Mutating an antibody against Smoothelin-like protein 1

The target is Smoothelin-like protein 1 from Thoracicalcarea: MLFWVQCRLRDYKTIKVENFSTSWADGMAFCALIHHFFPDAFDFNKLDPRNRRYNFDLAFRTADQRAGIFPLLDADDMVSMEKPDWKSVFAYIQSIYAVLK

The starting antibody Fv, numbered sequentially along each chain: VH: EVQLVESGGGVVQPGRSLRLSCAASGFTFSRYPMHWVRQAPGKGLEWVAVISRSGKYKYYADSVKGRFTISRDNSKSTLYLQMNNLRAEDTAVYYCARSADGKSEGDIAAAWFMAYWGQGTLVTVSS VL: QSVLTQPPSVSAAPGQKVTISCSGSSSNILILFLSWYQQLPGTAPKLLIYDDSNRPSGIPDRFSGSKSGTSATLGITGLQTGDEADYYCGTLSLVIRRWVFGGGTKLTVL

Computed backbone of the complex, before any changes:
Amino acid sequence: MLFWVQCRLRDYKTIKVENFSTSWADGMAFCALIHHFFPDAFDFNKLDPRNRRYNFDLAFRTADQRAGIFPLLDADDMVSMEKPDWKSVFAYIQSIYAVLK
Amino acid sequence: EVQLVESGGGVVQPGRSLRLSCAASGFTFSRYPMHWVRQAPGKGLEWVAVISRSGKYKYYADSVKGRFTISRDNSKSTLYLQMNNLRAEDTAVYYCARSADGKSEGDIAAAWFMAYWGQGTLVTVSS
Amino acid sequence: QSVLTQPPSVSAAPGQKVTISCSGSSSNILILFLSWYQQLPGTAPKLLIYDDSNRPSGIPDRFSGSKSGTSATLGITGLQTGDEADYYCGTLSLVIRRWVFGGGTKLTVL
């Protein structure tokens, strides 16, 4: 799974995914992964890693609207923690994989 | 002491509506995702729905989607289940359940572990 | 149809050990958020094991959980007559992306 994500994100020079926890904490990796599959959905280059809630909401909403990917993660919960739970992130990424691989 | 008390169950005809309530006490209600789980007489557990802390996100089992609505009022520490277009197969004891405490605030995995349960309220859908 | 398959019943004598299995219905299912629930006759369910193998406060260590691949096992040692109950596994299914319970296992202590 980690290798699959890294391959999808190779053209996203500002994004480095090394795990299923801290690498996803600012929402930018989620946005990059969804933008890889739907490059017309939003302008990735205008996103700010400090706008964590906006980034999570954008990624989760876009995945649901464009691909029907059930939002397992809650943006309010994601912003309330510094270190995301890796099992929760992994489950969500697997649901993206199952739909968009 | 965490307490969850369901109410609003009863006997109703098919096609009718019923609203269940779950009164919560002994904890900060707004900090926990909440679940509804049902059990038909003599049958196993069936997960029905979950609602996020703020009430912004709601998820449903396929068997109830489009007919049931989970909601919460954090100012009243109360969880709700609006059940519309009831069917005989909706006959069950309905439990509300609170998620587990997380390892830290915002632990999303903890949202799916149903740590505390009410006593249940019986809904019977019968002609 | 349950995504999770449990034996309908198991039985053993007091003091013995029993295991209850919980298996995914598809070999490609990864079970991450596995929990076990005990339901004593006429009562609400109670969380017994969470996050695959952790015991909540107040659950004795004779209850244990393990997971391997697409299956999980609840172990109960030193069986007591008060352990006679229905036992359910539950997980967040990645196939249907919703919470699911297994069909339940009735434990009889003879």

All structures and outcomes here are computed predictions, untested by experiment.

The first design was heavy R53E, replacing a CDR-H2 arginine that formed a salt bridge with target D77. According to the structural model, binding decreased. E53 could not be placed reliably, though an acid facing D77 would plausibly be repelled. The starting antibody remained the incumbent, the best design so far.

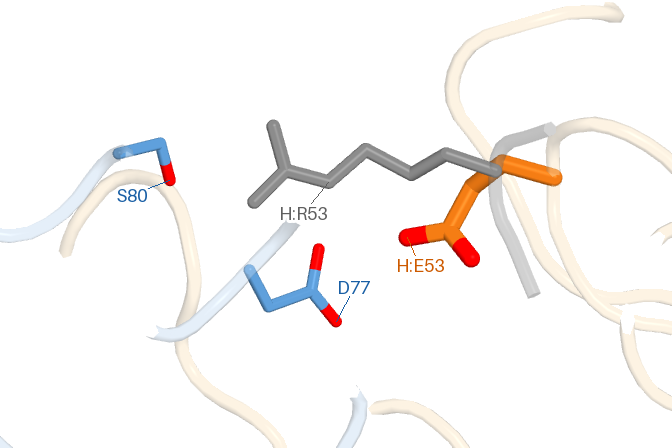
Heavy R53E near target D77 and S80, with the old side chain gray, the new one orange and the target blue. Dashes in these pictures mark polar contacts in a single prediction; the text counts only contacts that most of the models share.

Heavy Y57R changed a CDR-H2 tyrosine that hydrogen-bonded to target D57 and rested against D74. The predicted outcome was a gain in affinity, making this the incumbent. The arginine formed a salt bridge with D74 and hydrogen-bonded to the target backbone at P71 and L73, which probably outweighed losing heavy K56's bridge to target D57.

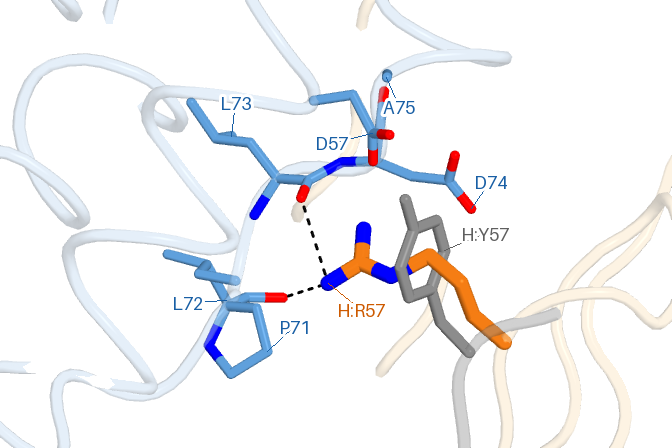
Heavy Y57R with target D57 and P71 through A75.

Light L94V shortened a CDR-L3 leucine lying against target S95. On this prediction, binding would be about the same. Valine kept the contact, suggesting that the extra carbon mattered little. The incumbent stayed.

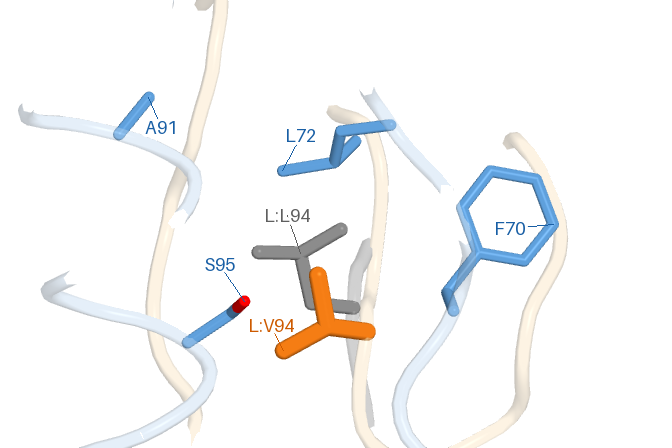
Light L94V with target F70, L72, A91 and S95.

Heavy G102R altered a CDR-H3 glycine with no stable target contact. The modelled grip was essentially unchanged, and the mutation was not kept. The arginine paired with target D77, but heavy A109 lost its backbone hydrogen bond to target S88, perhaps cancelling the benefit.

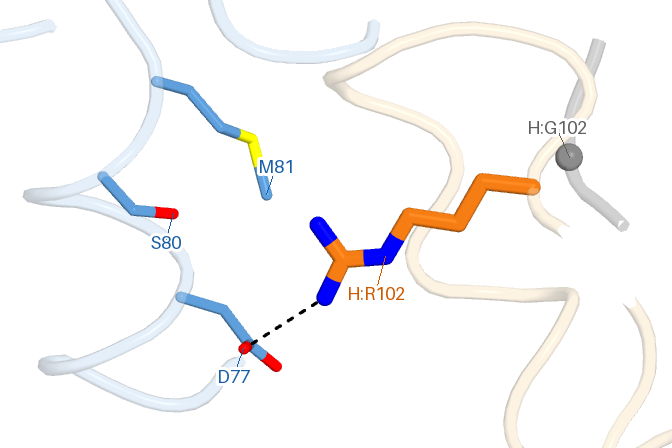
Heavy G102R with target D77, S80 and M81.

Heavy K103R replaced a CDR-H3 lysine sitting near the like charge of target K87. The model predicted increased binding, and this became the incumbent. Arginine was still near K87, but now lay against it and formed a salt bridge with target D85. Its longer reach may have helped, although heavy I108 lost touch with target M81.

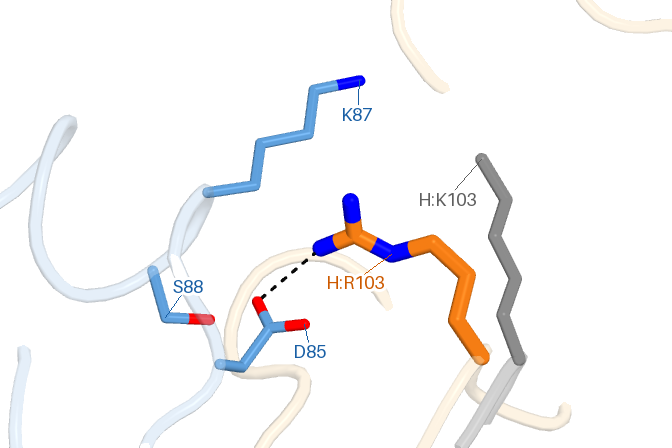
Heavy K103R with target D85, K87 and S88.

Light L92H changed a CDR-L3 leucine that only grazed target F70 and L72. The predicted outcome was a large loss of affinity, so it was dropped. The histidine's placement was too uncertain for contacts to explain this, but a polar ring may be a poor match for that greasy patch.

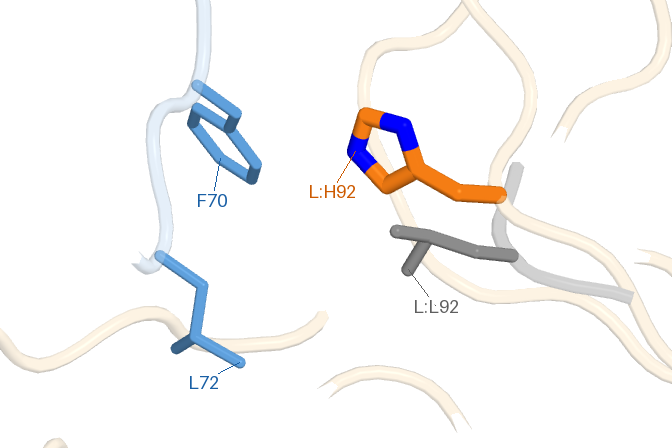
Light L92H with target F70 and L72.

The next design combined heavy K56S and heavy I108L. K56, in CDR-H2, had a salt bridge with target D76, while I108, in CDR-H3, nestled against target L72, L73 and S88, its backbone hydrogen-bonding to S88. On this prediction, binding would be weaker, and neither mutation was kept.

Serine made no lasting contact. Leucine exchanged L72 for target D77, M78 and M81, while heavy R103 lost its bridge to target D85. The lost charge pairs may have mattered, though heavy R57 gained one with target D57, and neither mutation can be blamed alone.

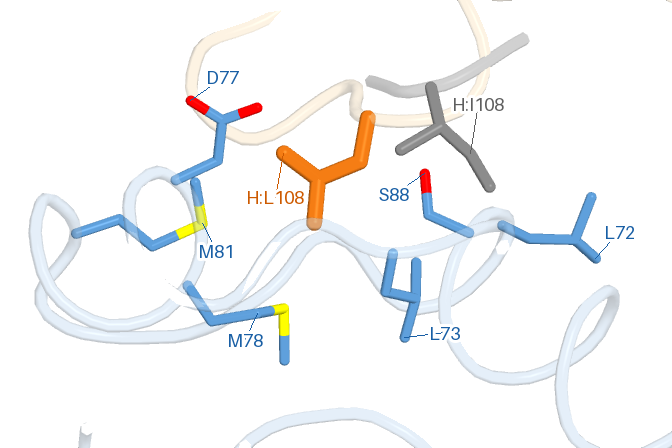
Heavy I108L with target L72, L73, D77, M78, M81 and S88.

Heavy I108K put a charge in place of that same isoleucine beside target L72, L73 and S88. The predicted grip loosened, and the incumbent stood. The antibody shifted, lysine found no steady partner, and heavy R103 left target D85 and K87. Burying a charge against leucines was probably too costly.

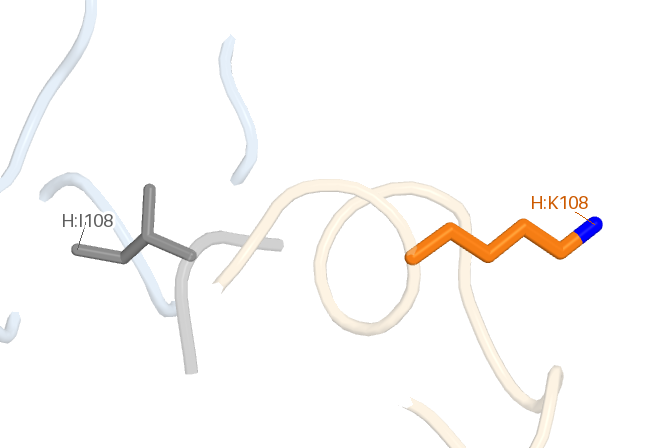
Heavy I108K, with the old binder overlaid on the new pose and no target residue near enough to draw.

Heavy Y59F removed the hydroxyl from a CDR-H2 tyrosine resting on target F70. According to the model, binding increased, giving a new incumbent. Phenylalanine touched both F70 and P71, suggesting that a wholly nonpolar ring sat better on this surface.

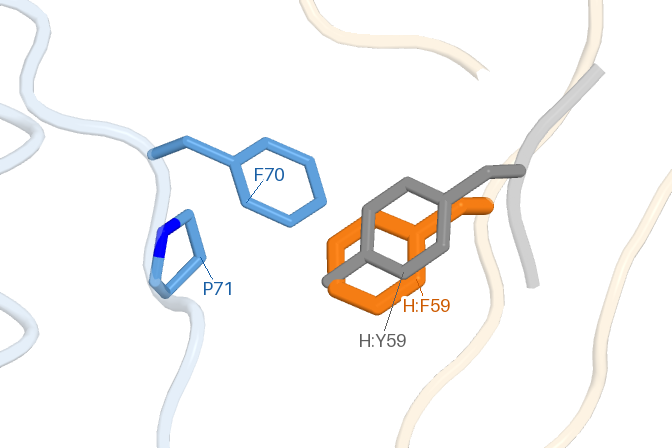
Heavy Y59F with target F70 and P71.

Heavy A110F enlarged a CDR-H3 alanine that had no consistent target contact. The predicted outcome was a loss of affinity, and alanine stayed. The ring reached target F70, but the antibody moved, breaking hydrogen bonds from heavy S104 to target D85 and from heavy G106 and I108 to target S88. The added bulk seemingly displaced the loop.

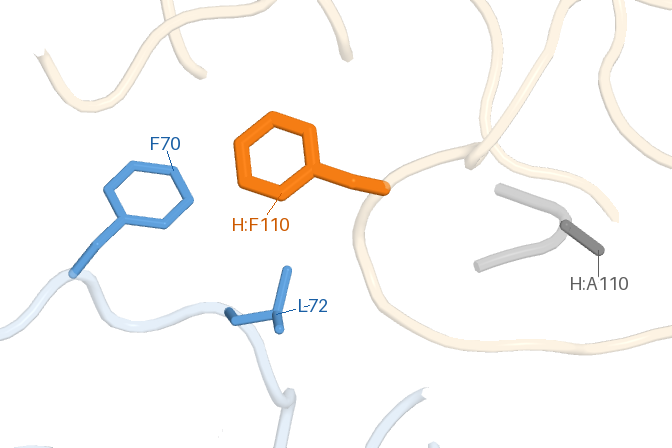
Heavy A110F with target F70 and L72, the old binder overlaid on the new pose.

Heavy R53Y returned to the arginine paired with target D77. On this prediction, binding would be weaker, so the incumbent held. Tyrosine lay against D77 and hydrogen-bonded to it, while heavy S104 lost its bond to target D85. Together with R53E, this suggested that the position needed a positive charge.

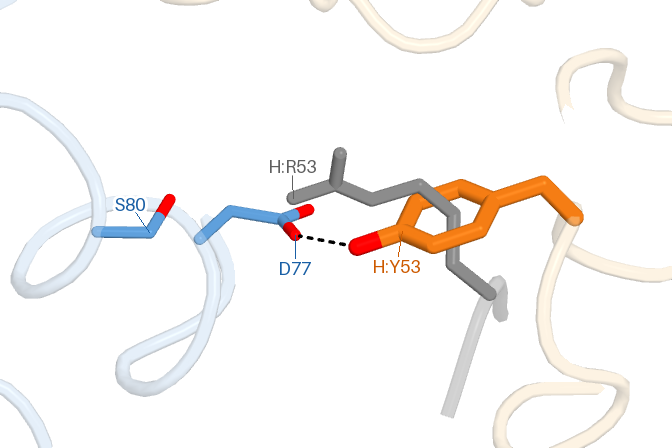
Heavy R53Y with target D77 and S80.

Another design paired heavy D107T with light L94V. D107, in CDR-H3, sat near the like charge of target D85, and L94 now touched target F70 and S95. The modelled grip tightened, and both mutations entered the incumbent.

Threonine hydrogen-bonded to target D85 and S88, while valine touched only F70. Heavy K56 lost its bridge to target D76, and heavy S104 its bond to D85. Relief of the acid-acid repulsion was the likelier cause of the gain, since L94V alone had been neutral, albeit in an earlier incumbent.

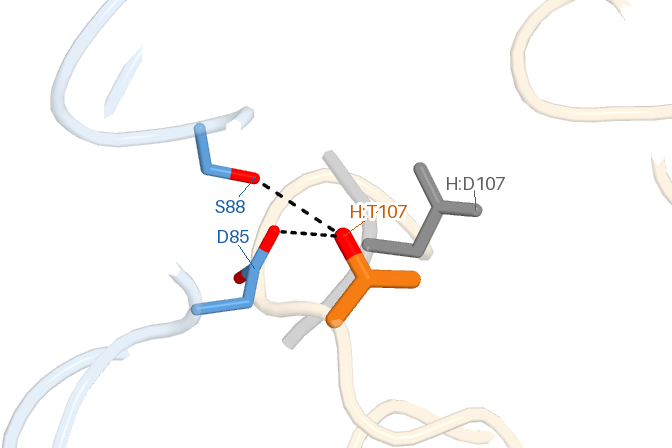
Heavy D107T with target D85 and S88.

Heavy F59Y restored the hydroxyl on the ring lying across target F70 and P71. The model predicted a large decrease in binding, and phenylalanine was retained. The antibody shifted, tyrosine kept only P71, and heavy R57 lost its hydrogen bond to the P71 backbone. As before, the hydroxyl appeared to fit poorly here.

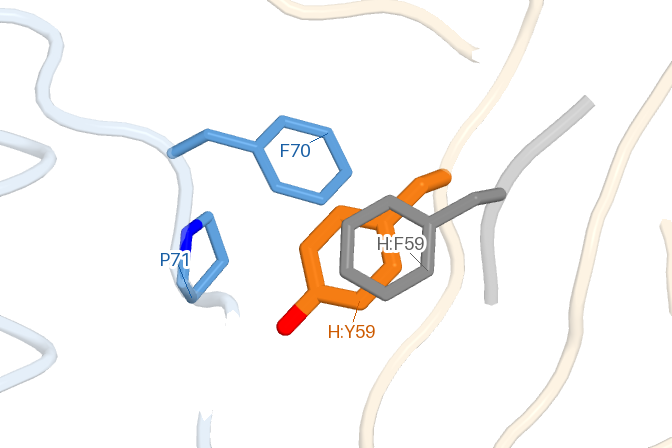
Heavy F59Y with target F70 and P71.

Heavy G102R and heavy A110F were then tried together. The glycine just brushed target M81, and the alanine still had no regular partner. The predicted outcome was lower affinity, and both were discarded.

In a shifted pose, R102 sat near positively charged target K87. F110 lay against target F70 and L72 and made a backbone hydrogen bond with L72, but heavy R57 and T107 lost hydrogen bonds to target L73 and D85, respectively. The result resembled A110F alone, though the arginine may have contributed.

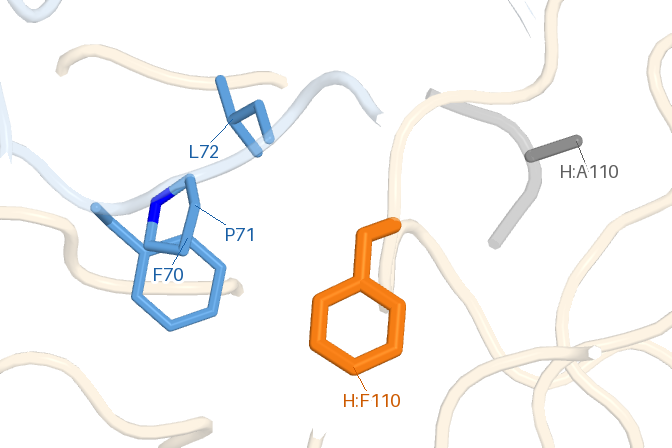
Heavy A110F with target F70, P71 and L72, the old binder overlaid on the new pose.

Heavy S54R replaced a CDR-H2 serine that hydrogen-bonded to target D76. On this prediction, binding would be stronger, and the mutation was kept. Arginine lay against D76 and formed a salt bridge with it, apparently worth more than the cost of approaching the target's own R53.

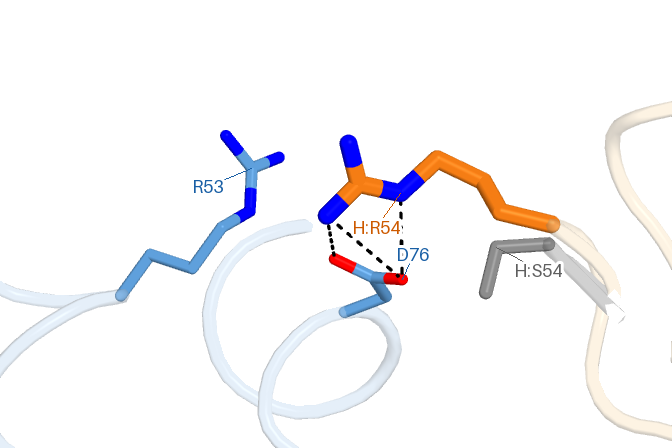
Heavy S54R with target R53 and D76.

That design was the best overall, carrying heavy S54R, Y57R, Y59F, K103R and D107T plus light L94V. It had a confidently modelled interface and was predicted to bind far better than the starting antibody.

Its sequence: VH: EVQLVESGGGVVQPGRSLRLSCAASGFTFSRYPMHWVRQAPGKGLEWVAVISRRGKRKFYADSVKGRFTISRDNSKSTLYLQMNNLRAEDTAVYYCARSADGRSEGTIAAAWFMAYWGQGTLVTVSS VL: QSVLTQPPSVSAAPGQKVTISCSGSSSNILILFLSWYQQLPGTAPKLLIYDDSNRPSGIPDRFSGSKSGTSATLGITGLQTGDEADYYCGTLSVVIRRWVFGGGTKLTVL

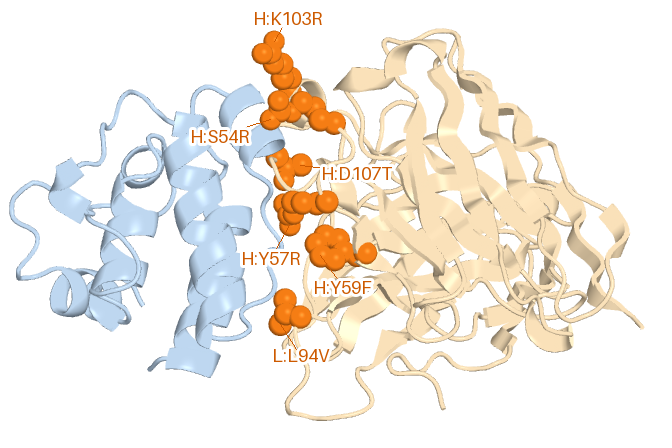
The final complex, with the target pale blue, the binder pale orange and the mutated side chains as orange spheres.

The predictions favor arginines facing the target's acidic stretch: heavy R57 at D74, heavy R54 at D76 and heavy R53 at D77. Around target F70, P71 and L72, they favor nonpolar side chains, especially heavy F59 and light L92, supported by heavy W112 and light F33. Light 94 can be leucine or valine.

In CDR-H3, they favor hydrophobic heavy I108 against target L73, M78 and M81, and probably neutral, hydrogen-bonding heavy T107 beside target D85 and S88. Arginine is preferred to lysine at heavy 103, although it ended up bonded to the target's S80 backbone instead of D85. Target K87 pairs with light D51 and D52, which were never varied.

The predictions argue against removing the positive charge at heavy 53, adding a hydroxyl at heavy 59, and placing histidine at light 92, lysine at heavy 108 or a bulky ring at heavy 110. A new contact is not enough if it costs the ones already holding the loops in place.